Side-chain replacements in an antibody Fv directed at a DUF1499 protein

A loop phenylalanine was the most distinctive residue of the site on the target, a DUF1499 domain-containing protein from an unclassified Endozoicomonas. Around it lay further aromatic and basic loop residues and an acidic stretch of helix. All structures and binding effects below were computed estimates and would need confirming by experiment.

Target sequence: MSCPDTPNCVSSQATGDQYIAPLVAPESTSKSNTPEIKQTLIDILSRWPRTEVTSNKNNIITAVISSRWMGFKDDLVLVVNNDESVDVRSSSRTGHYDFGVNRERVEELRGDLTR

Starting Fv: VH: QVQLQESGPGLVKPSETLSLTCTVSGGSIIVKDVYWGWIRQPPGKGLEWIGSISHTGTTNYNPSLKSRVTISVDTSKNQFSLKMNSMTAADTAVYYCARIGDLEEEDEDGNVYLAFPYWGQGTLVTVSS VL: QSALTQPPSVSGAPGQRVAISCTGSSAIDDDGNFVHWYQQLPRTAPKLLIYGNSKRASGVPDRFSGSQSGTSASLVITGLQPEDEADYFCQSLDSSLKSLVFGTGTKVTVL

The prefixes H: and L: mark the binder's heavy and light chains, and unprefixed residues belong to the target. Numbering is sequential along each chain and follows no antibody scheme. Each variant was built on and compared with the baseline, the best design up to that point.

(1) The first variant combined H:S52A and H:S54T in CDR-H2, where H:S52 grazed F99 and H:S54 hydrogen-bonded to E104. With both made, binding was predicted to be poorer. The variant could not be placed reliably on the target, so the cost of removing one hydroxyl could not be separated from that of adding a methyl group nearby.

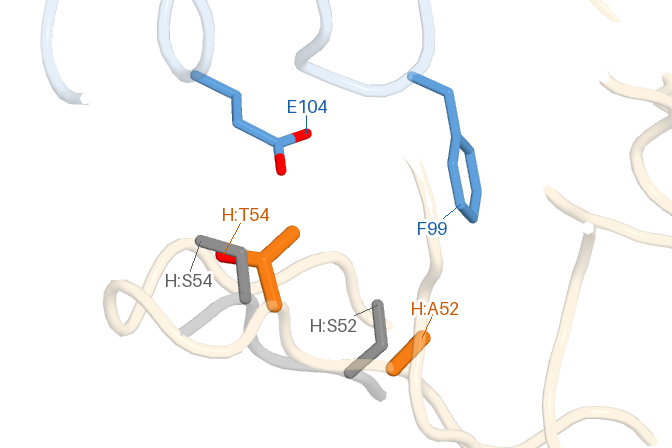
H:S54T and H:S52A beside F99 and E104, with old side chains in gray, new ones in orange and target residues in blue. These views use one predicted model apiece and draw its polar contacts as dashes; only those that persist from model to model count as bonds in the text.

(2) H:D33K, H:S54Y, H:V112S and L:F34Y were introduced together. H:D33 formed salt bridges with R50 and R68, H:S54 bonded to E104, and H:V112 lay against R68 and W69, with a backbone hydrogen bond to R68; L:F34 had no stable contact. Following these replacements, the target was expected to be bound far worse. No dependable binding mode emerged. A lysine facing arginines was a plausible liability, though not the only candidate.

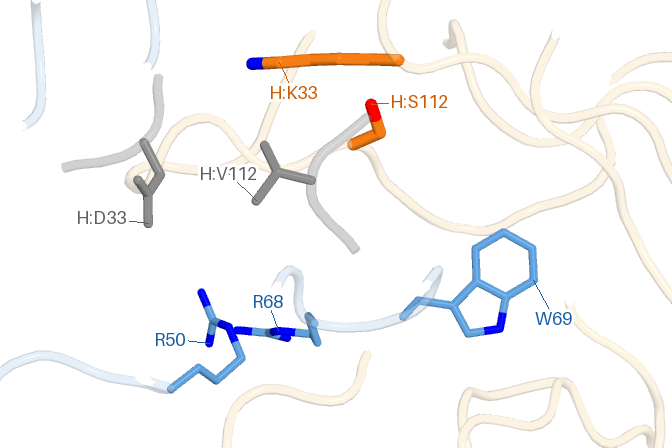
H:V112S and H:D33K with R50, R68 and W69.

(3) H:Y35G and H:S52G removed two side chains near F99. H:Y35 rested on W69 and F99 and hydrogen-bonded to the F99 backbone, whereas H:S52 only brushed F99. The computed effect on binding was a reduction, and the pose became uncertain. The glycines may have deprived F99 of a supporting wall and made the binder more flexible.

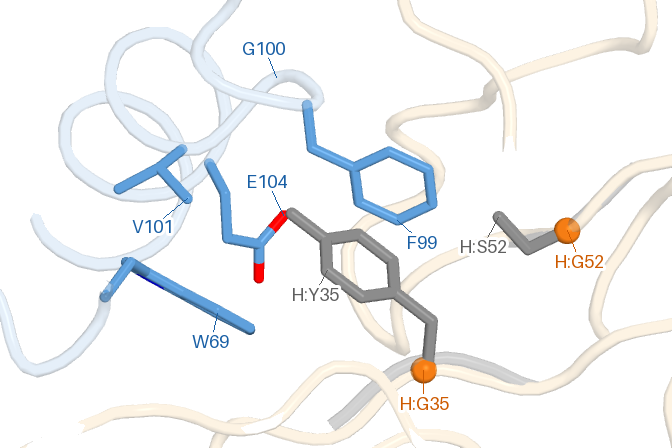
H:Y35G and H:S52G laid onto the baseline pose, near W69, F99 and E104.

(4) H:N60I replaced an asparagine that contacted F99 and hydrogen-bonded to Y97 and the F99 backbone. Once it was introduced, the binder was predicted to hold the target more tightly, and this became the baseline. The isoleucine lost the hydrogen bonds but still lay against F99, suggesting that a compact nonpolar surface was worth more beside this ring.

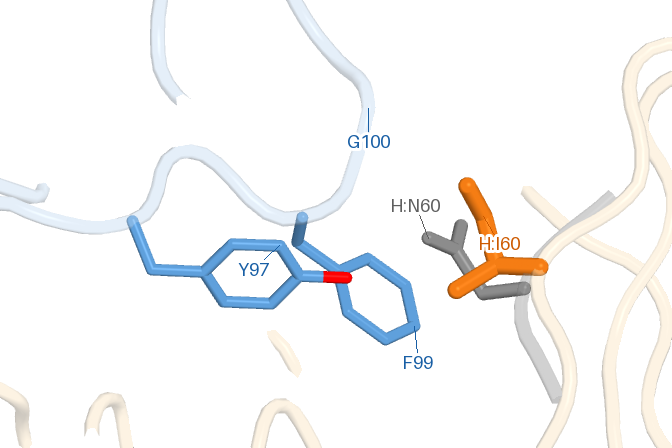
H:N60I with Y97, F99 and G100.

(5) H:K32L, H:T56L and L:N33G were combined with the reversion H:I60N. H:K32 lay along E108 and paired with D112, H:T56 bonded to E104 and touched E107, H:I60 met F99, and L:N33 grazed W69. With these made, binding was likely to be much poorer. The model found no trustworthy pose. Besides undoing the earlier gain, the variant withdrew polar partners from the acidic helix, which probably added to the loss.

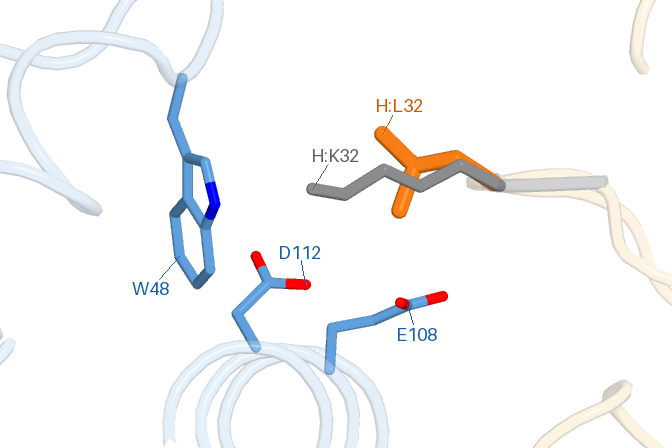
H:K32L laid onto the baseline pose, near W48, E108 and D112.

(6) L:F34W and L:L93Y enlarged two light-chain residues. L:F34 lightly touched W69, while L:L93 sat against W69, Y97 and F99. Following the replacements, the target was predicted to be bound far worse than by the baseline. Its placement was unresolved, but crowding among the target's aromatic rings was a reasonable explanation.

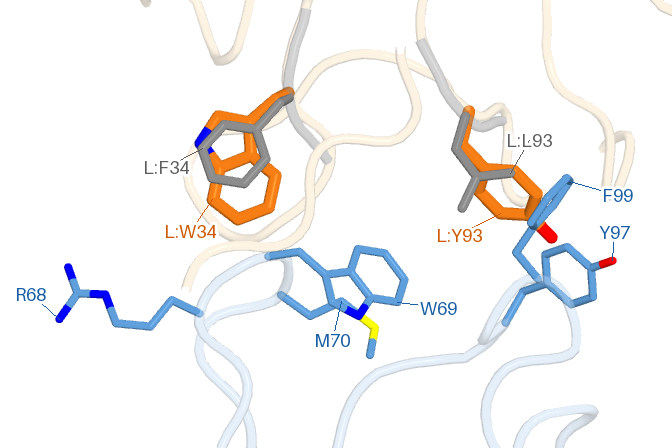
L:L93Y and L:F34W laid onto the baseline pose, near W69, Y97 and F99.

(7) H:I60F and H:N111Y put rings in place of the isoleucine against F99 and a CDR-H3 asparagine that skimmed R68 and W69. The estimated effect on binding was a large reduction, with no reliable arrangement of the complex. Phenylalanine may have been too bulky for the space that isoleucine filled, although the tyrosine could equally have been responsible.

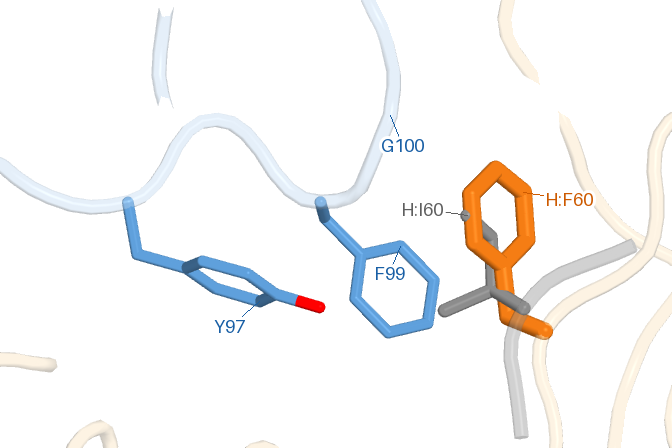
H:I60F with Y97, F99 and G100.

(8) H:S52V and H:T58R altered the serine at the edge of F99 and a threonine that leaned on R103 and hydrogen-bonded to E104. With both in place, the binder was expected to bind far more loosely. The pose was again uncertain. The arginine might have been repelled by R103, or the valine might have lacked room.

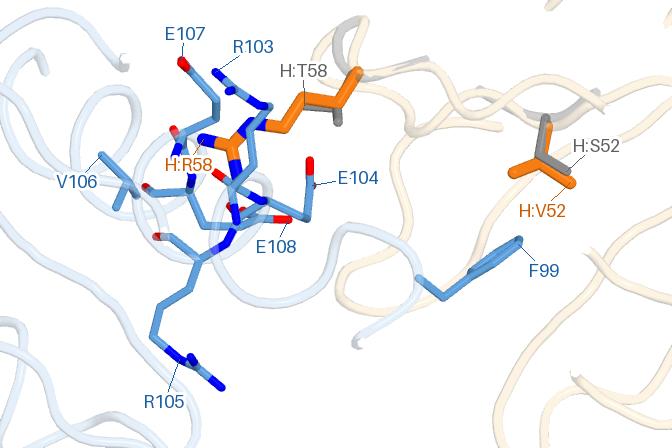
H:T58R and H:S52V laid onto the baseline pose, near F99, R103, E104 and E107.

(9) H:K32R and H:T58V changed the lysine that met E108 and D112 and the threonine that met R103 and E104. With these made, binding was predicted to be better, and both were carried forward. The arginine preserved the contact with E108 and the salt bridge to D112. The valine gave up the hydrogen bond to E104 and nestled against R103 and E107, perhaps suiting the hydrocarbon portions of those side chains. Neither replacement was tested alone.

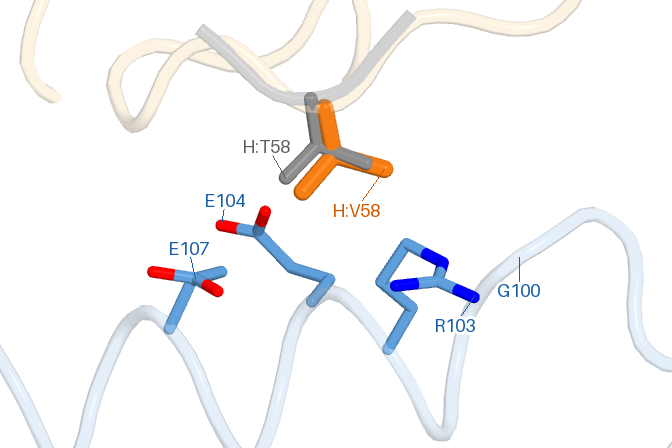
H:T58V with R103, E104 and E107.

(10) H:N111E and H:V112P were neighbours in CDR-H3. In the new baseline, H:N111 lay on R68 and W69 and bonded to the W69 backbone, while H:V112 had no persistent contact. Following the replacements, the target was computed to be bound worse. The glutamate retained only a hydrogen bond from its backbone to W69, and the proline settled against W69. Lost contact with R68 or a stiffened loop could have accounted for the decline.

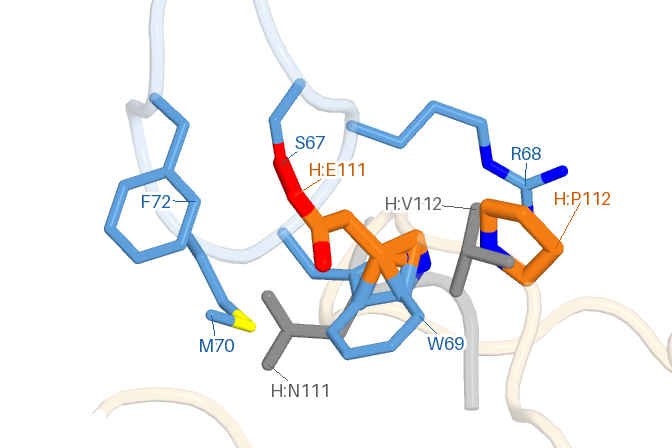
H:N111E and H:V112P with R68, W69 and M70.

(11) This variant carried H:R32F, H:D109E, H:N111E and L:L100W. H:R32 engaged E108 and D112, H:D109 grazed R68, H:N111 lay on R68 and W69, and L:L100 abutted F99. The predicted effect on binding was a steep reduction. No pose could be trusted, but removing a salt bridge and adding bulk beside F99 were both plausible causes.

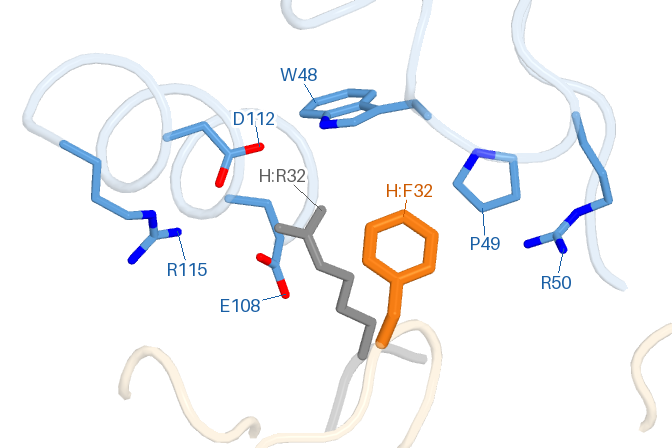
H:R32F with W48, E108, D112 and R115.

(12) H:Y35W was joined by L:G32I, L:F34Y and L:S95D. Beforehand, H:Y35 rested on F99 and L:F34 on W69, L:S95 brushed H96 and Y97, and L:G32 made no lasting contact. Once all four were introduced, the binder was predicted to bind more tightly, giving a new baseline. The tryptophan spanned F99 and V101, L:I32 reached F72, and L:D95 lay against H96 and Y97, while L:Y34 only skimmed W69 and M70. Broader coverage of the target probably helped, though no single replacement could be credited.

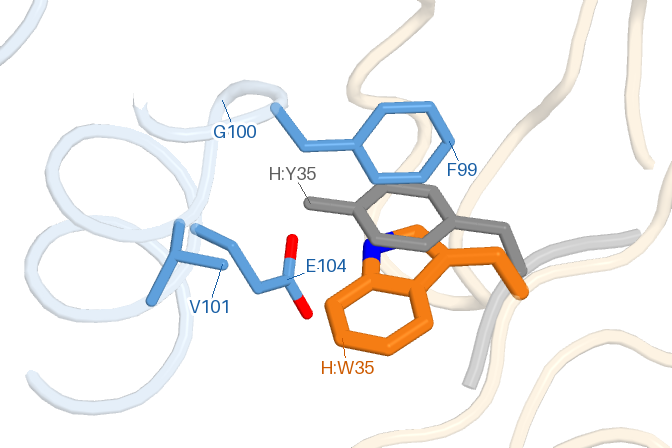
H:Y35W with F99, V101 and E104.

(13) H:S54Q alone lengthened the residue that hydrogen-bonded to E104. With it, binding was likely to be much poorer, and the complex lost its well-defined pose. Glutamine can also donate a hydrogen bond, so the result suggested that the space beside E104 required a short side chain.

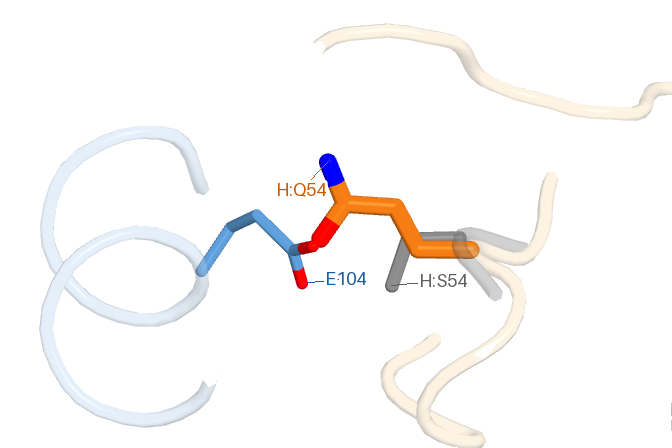
H:S54Q laid onto the baseline pose, beside E104.

(14) H:S54T revisited that serine, together with L:N33W at a residue that grazed W69. Following these replacements, the target was expected to be bound better, and both entered the baseline. The threonine kept the hydrogen bond and also fitted against E104. The tryptophan made no consistent contact, while L:D95 exchanged its packing against Y97 for a hydrogen bond to that residue's backbone. A snugger fit at E104 was a plausible but unproven cause. The loss in variant 1 may therefore have reflected H:S52A or the different background.

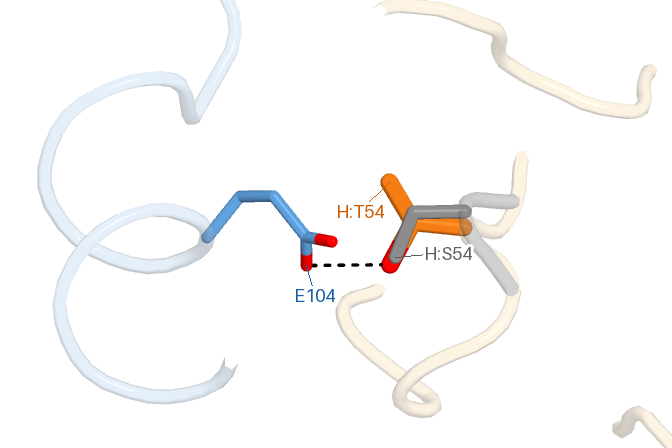
H:S54T beside E104.

(15) H:R32I and L:L100F replaced the leucine against F99 and the arginine, which now formed salt bridges with both E108 and D112 despite lying near the positive R115. The computed effect on binding was a large reduction. The isoleucine scarcely reached E108. The phenylalanine still met F99, and L:L93 gained contact there, but H:W49 and H:L114 lost F99 and H:I60 lost G100. Both the missing charge and a disturbed pocket around F99 probably mattered.

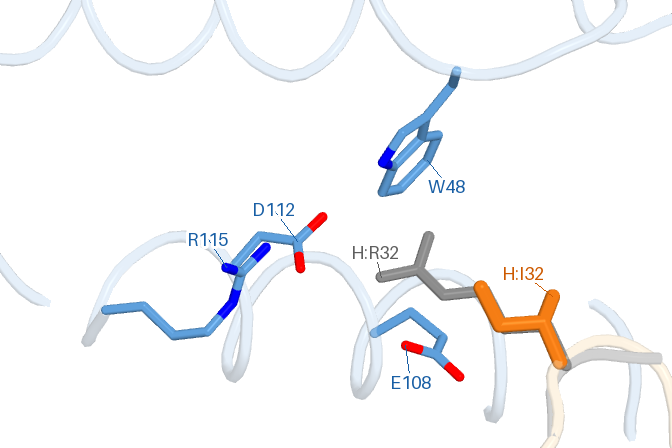
H:R32I with E108, D112 and R115.

(16) H:W35Y restored the original tyrosine where tryptophan covered F99 and V101. With this reversion, the binder was predicted to bind about as before, and the baseline stood. The tyrosine stayed on F99 and traded the V101 contact for a hydrogen bond to the F99 backbone. Either ring thus appeared adequate, hinting that the gain in variant 12 came from the light chain.

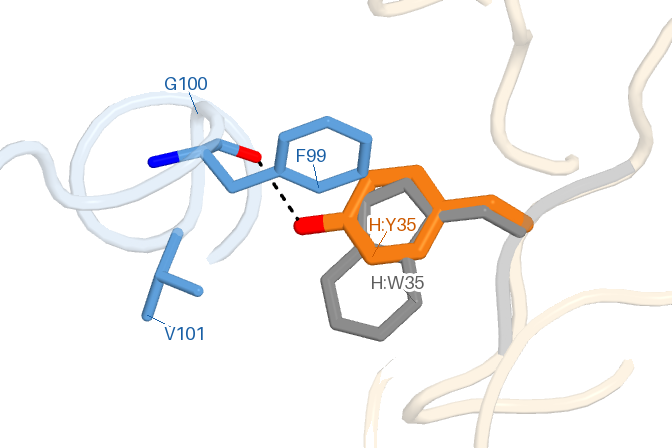
H:W35Y with F99, G100 and V101.

The best design overall was variant 14, which had a confidently modelled interface and was predicted to bind far better than the starting Fv. It carried H:K32R, H:Y35W, H:S54T, H:T58V, H:N60I, L:G32I, L:N33W, L:F34Y and L:S95D.

Final Fv: VH: QVQLQESGPGLVKPSETLSLTCTVSGGSIIVRDVWWGWIRQPPGKGLEWIGSITHTGVTIYNPSLKSRVTISVDTSKNQFSLKMNSMTAADTAVYYCARIGDLEEEDEDGNVYLAFPYWGQGTLVTVSS VL: QSALTQPPSVSGAPGQRVAISCTGSSAIDDDIWYVHWYQQLPRTAPKLLIYGNSKRASGVPDRFSGSQSGTSASLVITGLQPEDEADYFCQSLDDSLKSLVFGTGTKVTVL

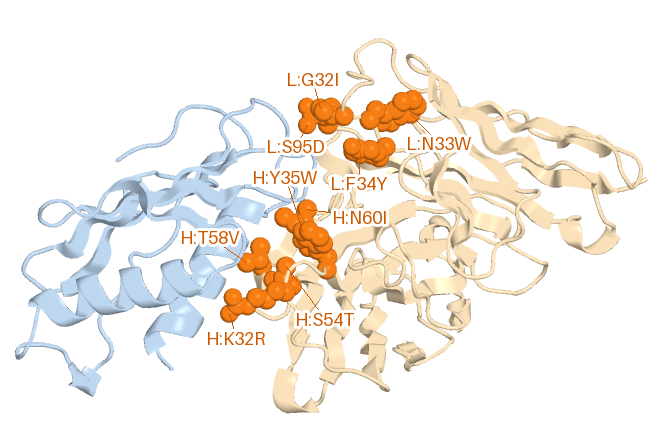
The final complex, with the target in pale blue, the binder in pale orange and side chains that differ from the start as orange spheres.

Taken together, the predictions favored a close, largely nonpolar enclosure for F99: tryptophan or tyrosine at H:35, isoleucine at H:60, and the retained H:W49, H:L114 and L:L100. Along the helix, the preferred designs offered E104 short hydroxyl side chains at H:54 and H:56, set valine at H:58 against R103 and E107, and met E108 and D112 with a positive residue at H:32, supported by H:H55 at E108. At the margins, CDR-H3 engaged R68 and W69, with H:E106 supplying a salt bridge to R68, and L:D95 hydrogen-bonded to H96 and the Y97 backbone.

The clearest thing to avoid was a long side chain at H:54. On the weaker evidence of combined replacements, the predictions also disfavored losing the charge at H:32, reversing it at H:33, replacing H:S52, and putting aromatic rings at H:60, L:93 or L:100.